# Mutations in a minibinder against a DUF305 domain-containing protein

The target was a protein containing a DUF305 domain, and the sequence used may represent only part of the full protein.

Target sequence: MSAKTILITTALSILLAGPLAAQEMKGHDHSAMQTGGSPSTKGFEDANAKMHKDMAIDYSGDPDVDFVRSMIPHHQGAIDMARVELEHGKDPELRKLAEAVIKAQEAEIAEMQAWLKARGK

The site was a helical surface on which acidic and basic side chains lay among leucine, isoleucine and alanine residues. An 82-residue minibinder faced it, mainly through its first and third helices.

Starting binder sequence: SNDGEERDRQVRRFVRMFFKALDPFDDAVDKGDPRAARRAIRALRRVIDRAEDEDADEDLIDLHKDQFEFDLGLLRQLEAAA

Folding the sequences together gives this model.
Amino acid sequence: MSAKTILITTALSILLAGPLAAQEMKGHDHSAMQTGGSPSTKGFEDANAKMHKDMAIDYSGDPDVDFVRSMIPHHQGAIDMARVELEHGKDPELRKLAEAVIKAQEAEIAEMQAWLKARGK
Amino acid sequence: SNDGEERDRQVRRFVRMFFKALDPFDDAVDKGDPRAARRAIRALRRVIDRAEDEDADEDLIDLHKDQFEFDLGLLRQLEAAA
């Protein structure tokens, strides 16, 4: 019943993902000394890498099944990034946003997992 | 339809129970109150234990256990900063 409300928060995950920052790090003379070595940067990089790996699914050709199977790891990636914010972030408003992201995305993962099970997928 | 609807209700019930326990934990961490956070983490554990006792969905239990382990990490950070 609350699936529609839960799914609205998917847009929040997209808003938190600012993918542009990663591409600025390539091939420069001082690349090893960039912020790429900080604990928070590593956390974001690890979350992104895991998400890409886990989203590389074999599509079944059923769009409902393929949506659910790809969105579960996508949501986990959003949760992982929100967790990095909670471990290292200091801004009270962004920390509250990260908490909300975790709650919404976790609830949506649980519902999507249940949807698959109800259909033997 | 009855089996699917019942599973959806069980999932929603345990998700709600877990978030009810998580809210005071998040608040205690944000306020820098390690004693309140430690009390709240026990409530999170109890929700997981209840889900296991009721043979709730294993994927749901795993999802909540993963979050619980993360929250234990935040508690350790908070206690180390005190």
């Amino acid at each position: 019943m609350s699936a529609k409300t839960i799914l609205i928060t998917t847009a929040l995950s997209i808003l938190l993902a600012g993918p542009l920052a990663a591409q600025e790090m390539k091939g420069h003379d001082h690349s090893a000394m960039q912020t790429g070595g900080s604990p928070s940067t590593k956390g974001f990089e690890d979350a992104n890498a895991k998400m890409h790996k886990d989203m590389a699914i074999d599509y079944s050709g059923d769009p409902d099944v393929d949506f659910v199977r790809s969105m579960i790891p996508h949501h986990q990636g959003a949760i992982d990034m929100a967790r990095v914010e909670l471990e290292h972030g200091k801004d009270p408003e962004l920390r509250k946003l990260a908490e909300a992201v975790i709650k919404a995305q976790e609830a949506e993962i649980a519902e999507m997992q249940a949807w698959l099970k109800a259909r033997g997928k | 339809s009855n089996d699917g609807e019942e599973r959806d209700r069980q999932v929603r019930r345990f998700v709600r129970m877990f978030f009810k326990a998580l809210d005071p934990f998040d608040d205690a961490v944000d306020k820098g109150d390690p004693r309140a956070a430690r009390r709240a983490i026990r409530a999170l554990r109890r929700v997981i234990d209840r889900a296991e006792d009721e043979d709730a969905d294993e994927d749901l239990i795993d999802l909540h256990k993963d979050q619980f382990e993360f929250d234990l990490g935040l508690l350790r950070q908070l206690e180390a900063a005190a």

In the starting complex, binder helix 1 ran along the target from A110 and A107, past K103 and E99, to R95 and K96. Helix 3 reached from target K117 to R83, L86 and E87. All structures and binding outcomes here were computed predictions, and none was measured experimentally. Each candidate carried one mutation and was compared with the working design, the best sequence up to that point.

1. With D59S, the binder was predicted to bind far worse, and the starting sequence remained the working design. Binder D59, in helix 3, had rested against target K117 and formed a salt bridge with it. Serine is shorter and uncharged, so loss of that pairing was a likely cause, although the candidate could not be placed reliably on the target.

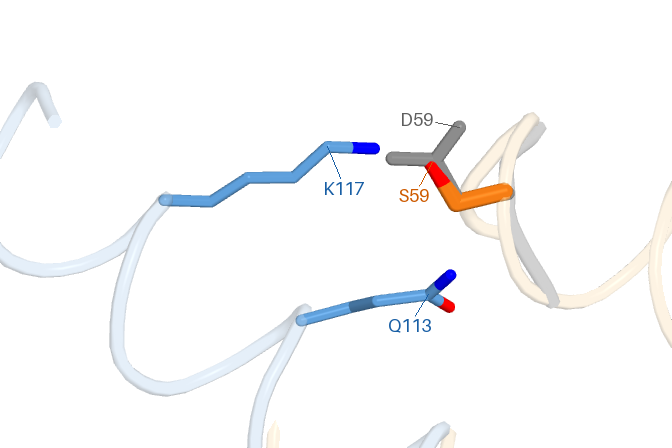
D59S laid onto the working design's pose, with the old side chain in gray, the new one in orange, and target Q113 and K117 in blue. Here and below, any dashes link polar atoms that lie close in one sampled model; the description keeps to bonds found in a majority of the models.

2. F19Q improved the modelled interface greatly and was carried forward. The phenylalanine in binder helix 1 had lain against target K103, E106 and A107. Glutamine kept the contact with K103 and added a hydrogen bond to its backbone, while binder Q67 gained a contact with target E106. A smaller, polar side chain probably suited these charged surroundings better than an aromatic ring did.

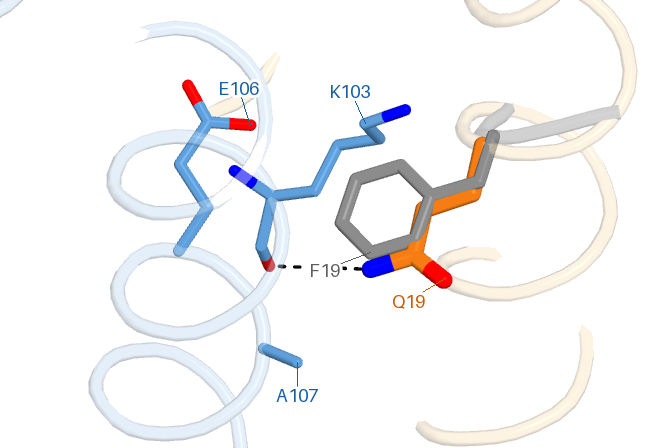
F19Q beside target K103, E106 and A107.

3. The modelled interface deteriorated sharply with L74E, which was not kept. Binder L74, in helix 3, had sat against target L86 and E87, whereas the glutamate variant had no dependable bound arrangement. The mutation removed a nonpolar partner for L86 and would have brought a negative charge close to E87, and either effect could have contributed.

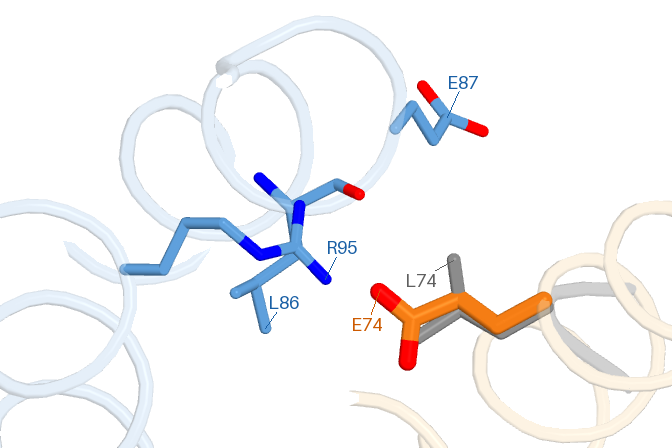
L74E superimposed on the working design's pose, near target L86, E87 and R95.

4. The V11R candidate was predicted to bind much worse and was set aside. In helix 1, binder V11 had made a compact nonpolar contact with target A110. The prediction gave no trustworthy complex for the arginine variant. Because alanine lets a neighbouring helix approach closely, there may have been too little room for a long, charged side chain.

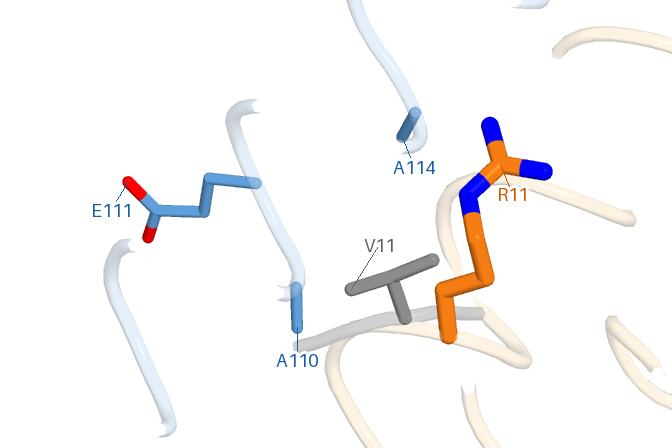
V11R overlaid on the working design's pose, with target A110, E111 and A114.

5. Q67F caused a large deterioration in the modelled interface, so the glutamine stayed. From helix 3, binder Q67 had formed a hydrogen bond with target R83 and touched target E106. Phenylalanine cannot make that bond and would have put a bulky ring between charged residues. This explanation rested on the old contacts, since the candidate's position on the target was uncertain.

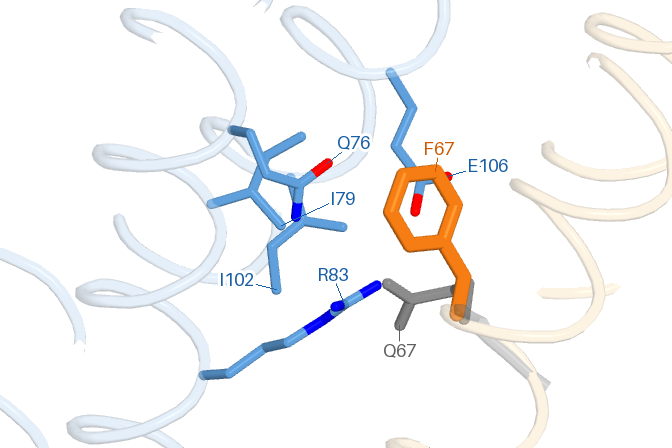
Q67F placed on the working design's pose, among target Q76, I79, R83, I102 and E106.

6. Predicted binding was far worse after F70Y, and the working design was unchanged. Binder F70, in helix 3, had fitted against target R83, L86 and E87, but no convincing complex emerged with tyrosine. The two side chains differ only by a hydroxyl group, which suggested that this patch had little tolerance for added length or polarity.

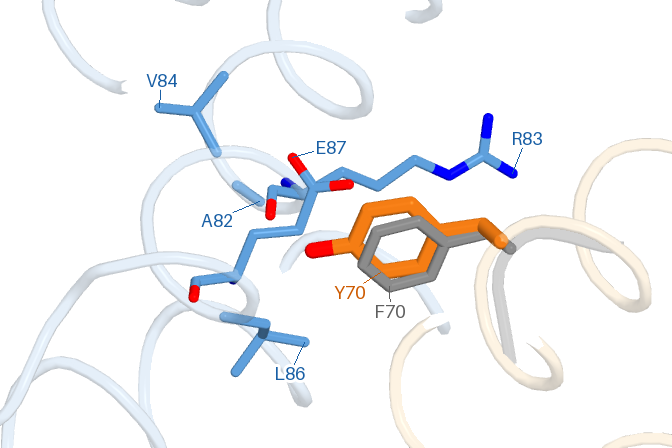
F70Y laid onto the working design's pose, with target residues including R83, L86 and E87.

7. L22F was predicted to bind worse and was not retained. Binder L22, in helix 1, had leaned on target K103, whereas the phenylalanine only grazed target E106. The larger, more rigid side chain apparently gave up the contact with the lysine without finding an equivalent one.

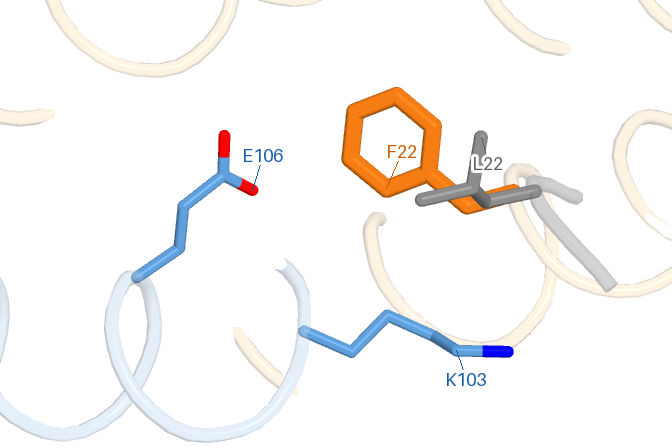
L22F next to target K103 and E106.

8. With F70Q, the modelled interface deteriorated severely, and phenylalanine was retained. The binder's ring had covered target L86 and adjoining parts of R83 and E87, and the glutamine variant could not be positioned with any certainty. Together with the tyrosine result, this implied that the position needed a nonpolar surface of about phenylalanine's size and shape.

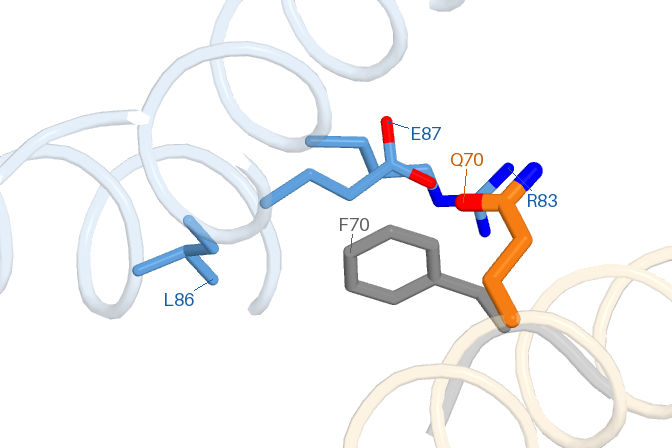
F70Q superimposed on the working design's pose, facing target R83, L86 and E87.

9. D30E gave a candidate that was predicted to bind far worse, and it was dropped. Binder D30, in helix 1, had formed salt bridges with target R95 and K96 while lying near the like charge of target E99. Glutamate kept the charge but yielded no reliable complex. Its extra methylene group may have moved the carboxylate out of register with the basic residues, or closer to E99.

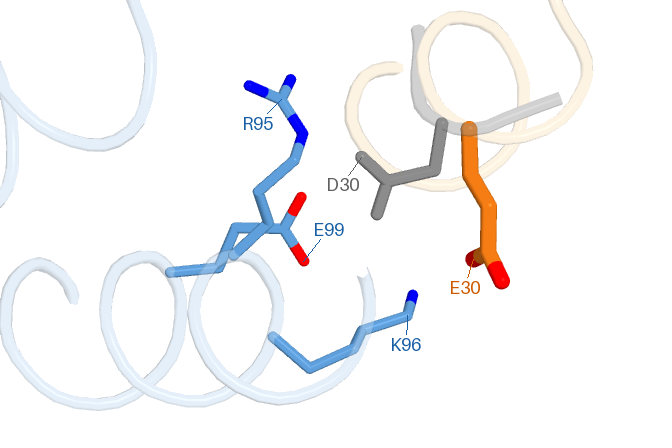
D30E overlaid on the working design's pose, near target R95, K96 and E99.

10. L74Q made the modelled interface much worse and was discarded. Binder L74 had contacted target L86 and E87, and with glutamine the binding arrangement was left unresolved. Since a neutral replacement fared poorly too, charge repulsion alone was unlikely to explain the earlier glutamate result. Loss of leucine's nonpolar packing was an explanation that fitted both variants.

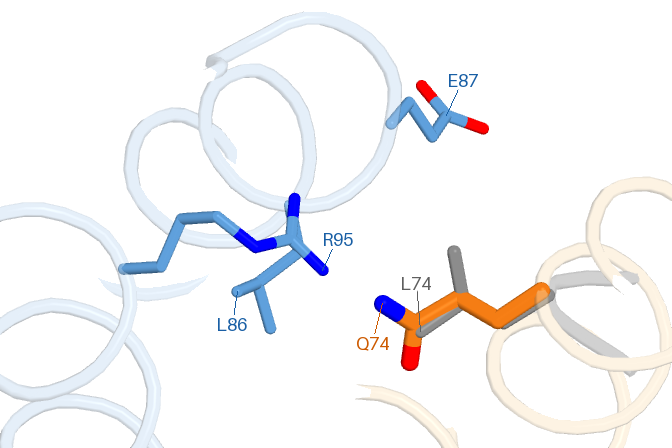
L74Q placed on the working design's pose, beside target L86, E87 and R95.

11. The binder carrying R12V was predicted to bind far worse, so the arginine remained. Binder R12, in helix 1, had made no consistent contact with the target, and the valine variant had no well-defined placement. The contacts did not explain this result. Valine's lower tendency to form helices, or the loss of a positive charge, may have played a part.

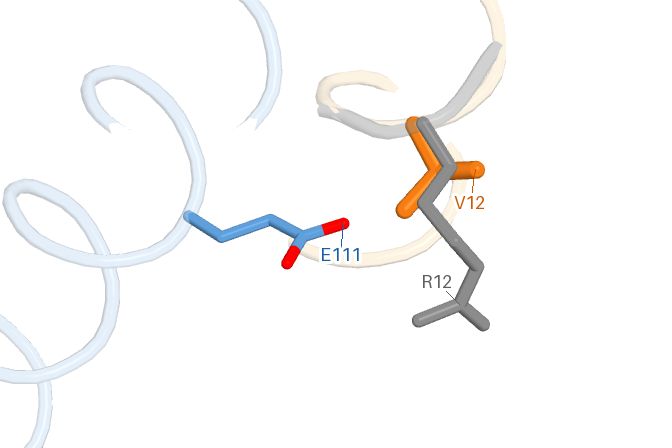
R12V laid onto the working design's pose, with target E111.

12. D26F was predicted to bind far better and joined F19Q in the working design. Binder D26, in helix 1, had formed a salt bridge with target K103 but had also pressed against the like-charged target E99. Phenylalanine stayed in contact with both and reached target L86 and I102 as well. Elsewhere, binder D27 gained a salt bridge with target K96 and binder Q77 settled against target E87, while binder L22 lost its contact with K103. Relief of repulsion and better coverage of nonpolar surface probably outweighed the lost interactions.

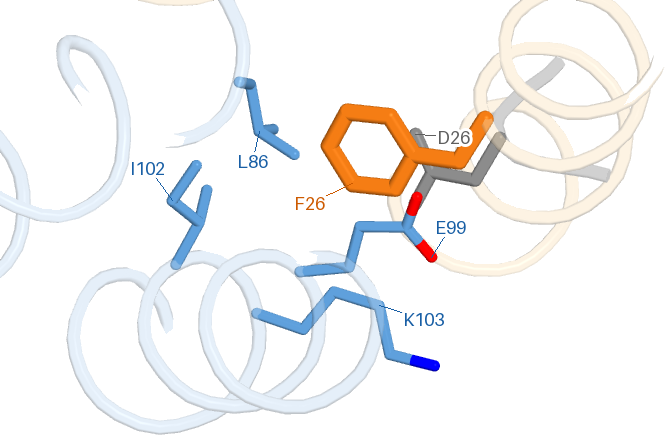
D26F among target L86, E99, I102 and K103.

13. Q19D left predicted binding about the same, and the working design kept its glutamine. Aspartate at this binder position still lay against target K103 but lacked the hydrogen bond to its backbone. That bond therefore seemed dispensable in this background, though attraction to the lysine may have compensated for it. Both replacements were consistent with a preference for a polar residue smaller than the original phenylalanine.

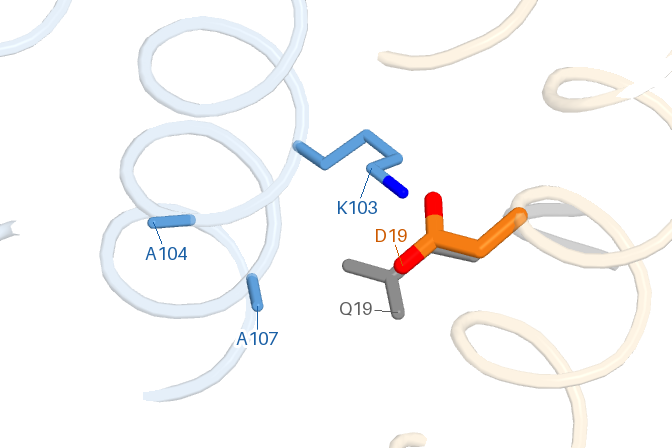
Q19D alongside target K103, A104 and A107.

14. The modelled interface improved with D8L, and this candidate became the working design. Binder D8, in helix 1, had had no persistent contact with the target. Leucine packed against target E111, and binder R12 gained a salt bridge with the same glutamate. Removing a nearby negative charge may have made it easier for R12 and E111 to pair, and the added packing may also have helped.

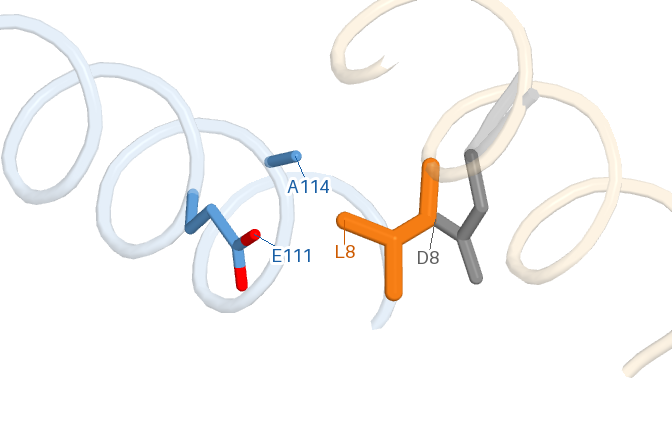
D8L near target E111 and A114.

15. D57E made little difference to the modelled interface and was not adopted. Binder D57, in a loop, had both lain against target K117 and formed a salt bridge with it. Glutamate preserved only the salt bridge, which suggested that charge mattered more than exact fit here. The loop may have accommodated the extra length more readily than helix 1 had at binder position 30.

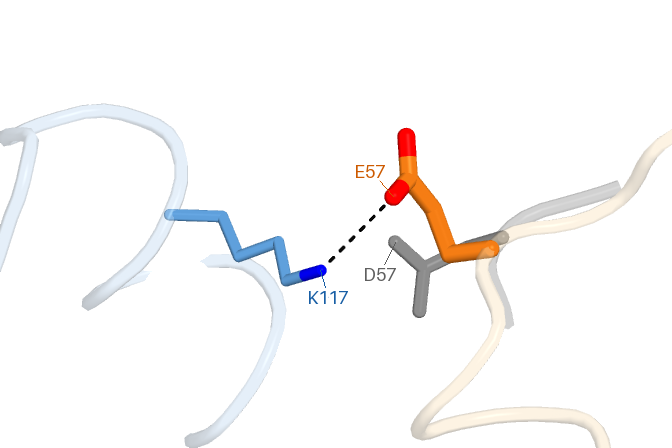
D57E beside target K117.

16. The L8V candidate was predicted to bind about as well as the working design, which retained leucine. Binder L8 had rested on target E111, whereas the shorter valine only brushed it. Close packing thus appeared to add little at this position, and the earlier gain more likely came from replacing the aspartate.

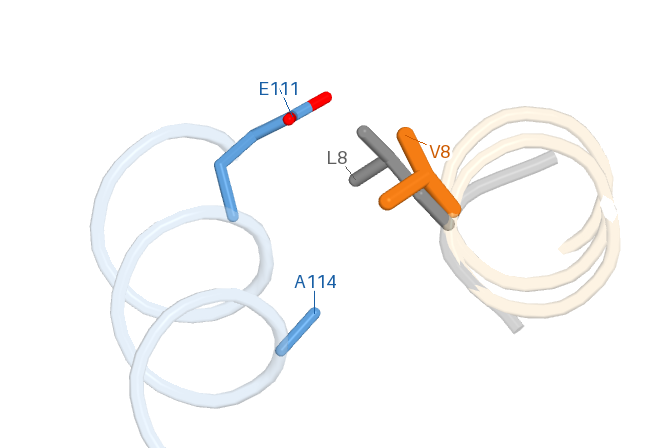
L8V with target E111 and A114.

The best design overall carried D8L, F19Q and D26F. It was predicted to bind far better than the starting sequence, and its interface was modelled with confidence.

Final binder sequence: SNDGEERLRQVRRFVRMFQKALDPFFDAVDKGDPRAARRAIRALRRVIDRAEDEDADEDLIDLHKDQFEFDLGLLRQLEAAA

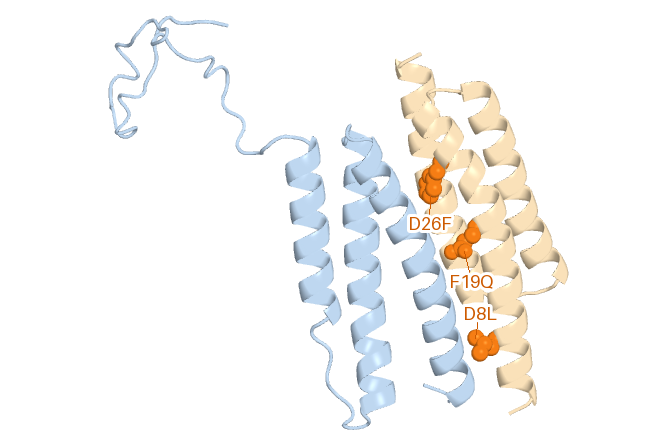
The whole final complex, with the target in pale blue, the binder in pale orange and the side chains that differ from the start as orange spheres.

Against this target, the predictions favored a nonpolar cluster of binder F26, F70 and L74 around target L86, with F26 also reaching target I102. They preferred compact valine to arginine at binder position 11, opposite target A110, and a modest polar residue, glutamine or aspartate, at position 19 beside target K103. At binder position 8, near target E111, either leucine or valine served. The favored polar contacts were binder Q67 with target R83, binder D30 with target R95 and K96, and binder D59 with target K117, which also accepted either acidic residue at position 57. Arginine was preferred at binder position 12, where it paired with target E111 in the final model.

The predictions disfavored aspartate at binder positions 8 and 26, close to target glutamates, and added polarity at positions 70 and 74. They also went against phenylalanine at positions 19, 22 and 67, a longer acid at position 30, and loss of the charge at position 59. Overall, they favored aromatic bulk where it could reach the target's nonpolar patch, with well-matched polar and charged side chains around it.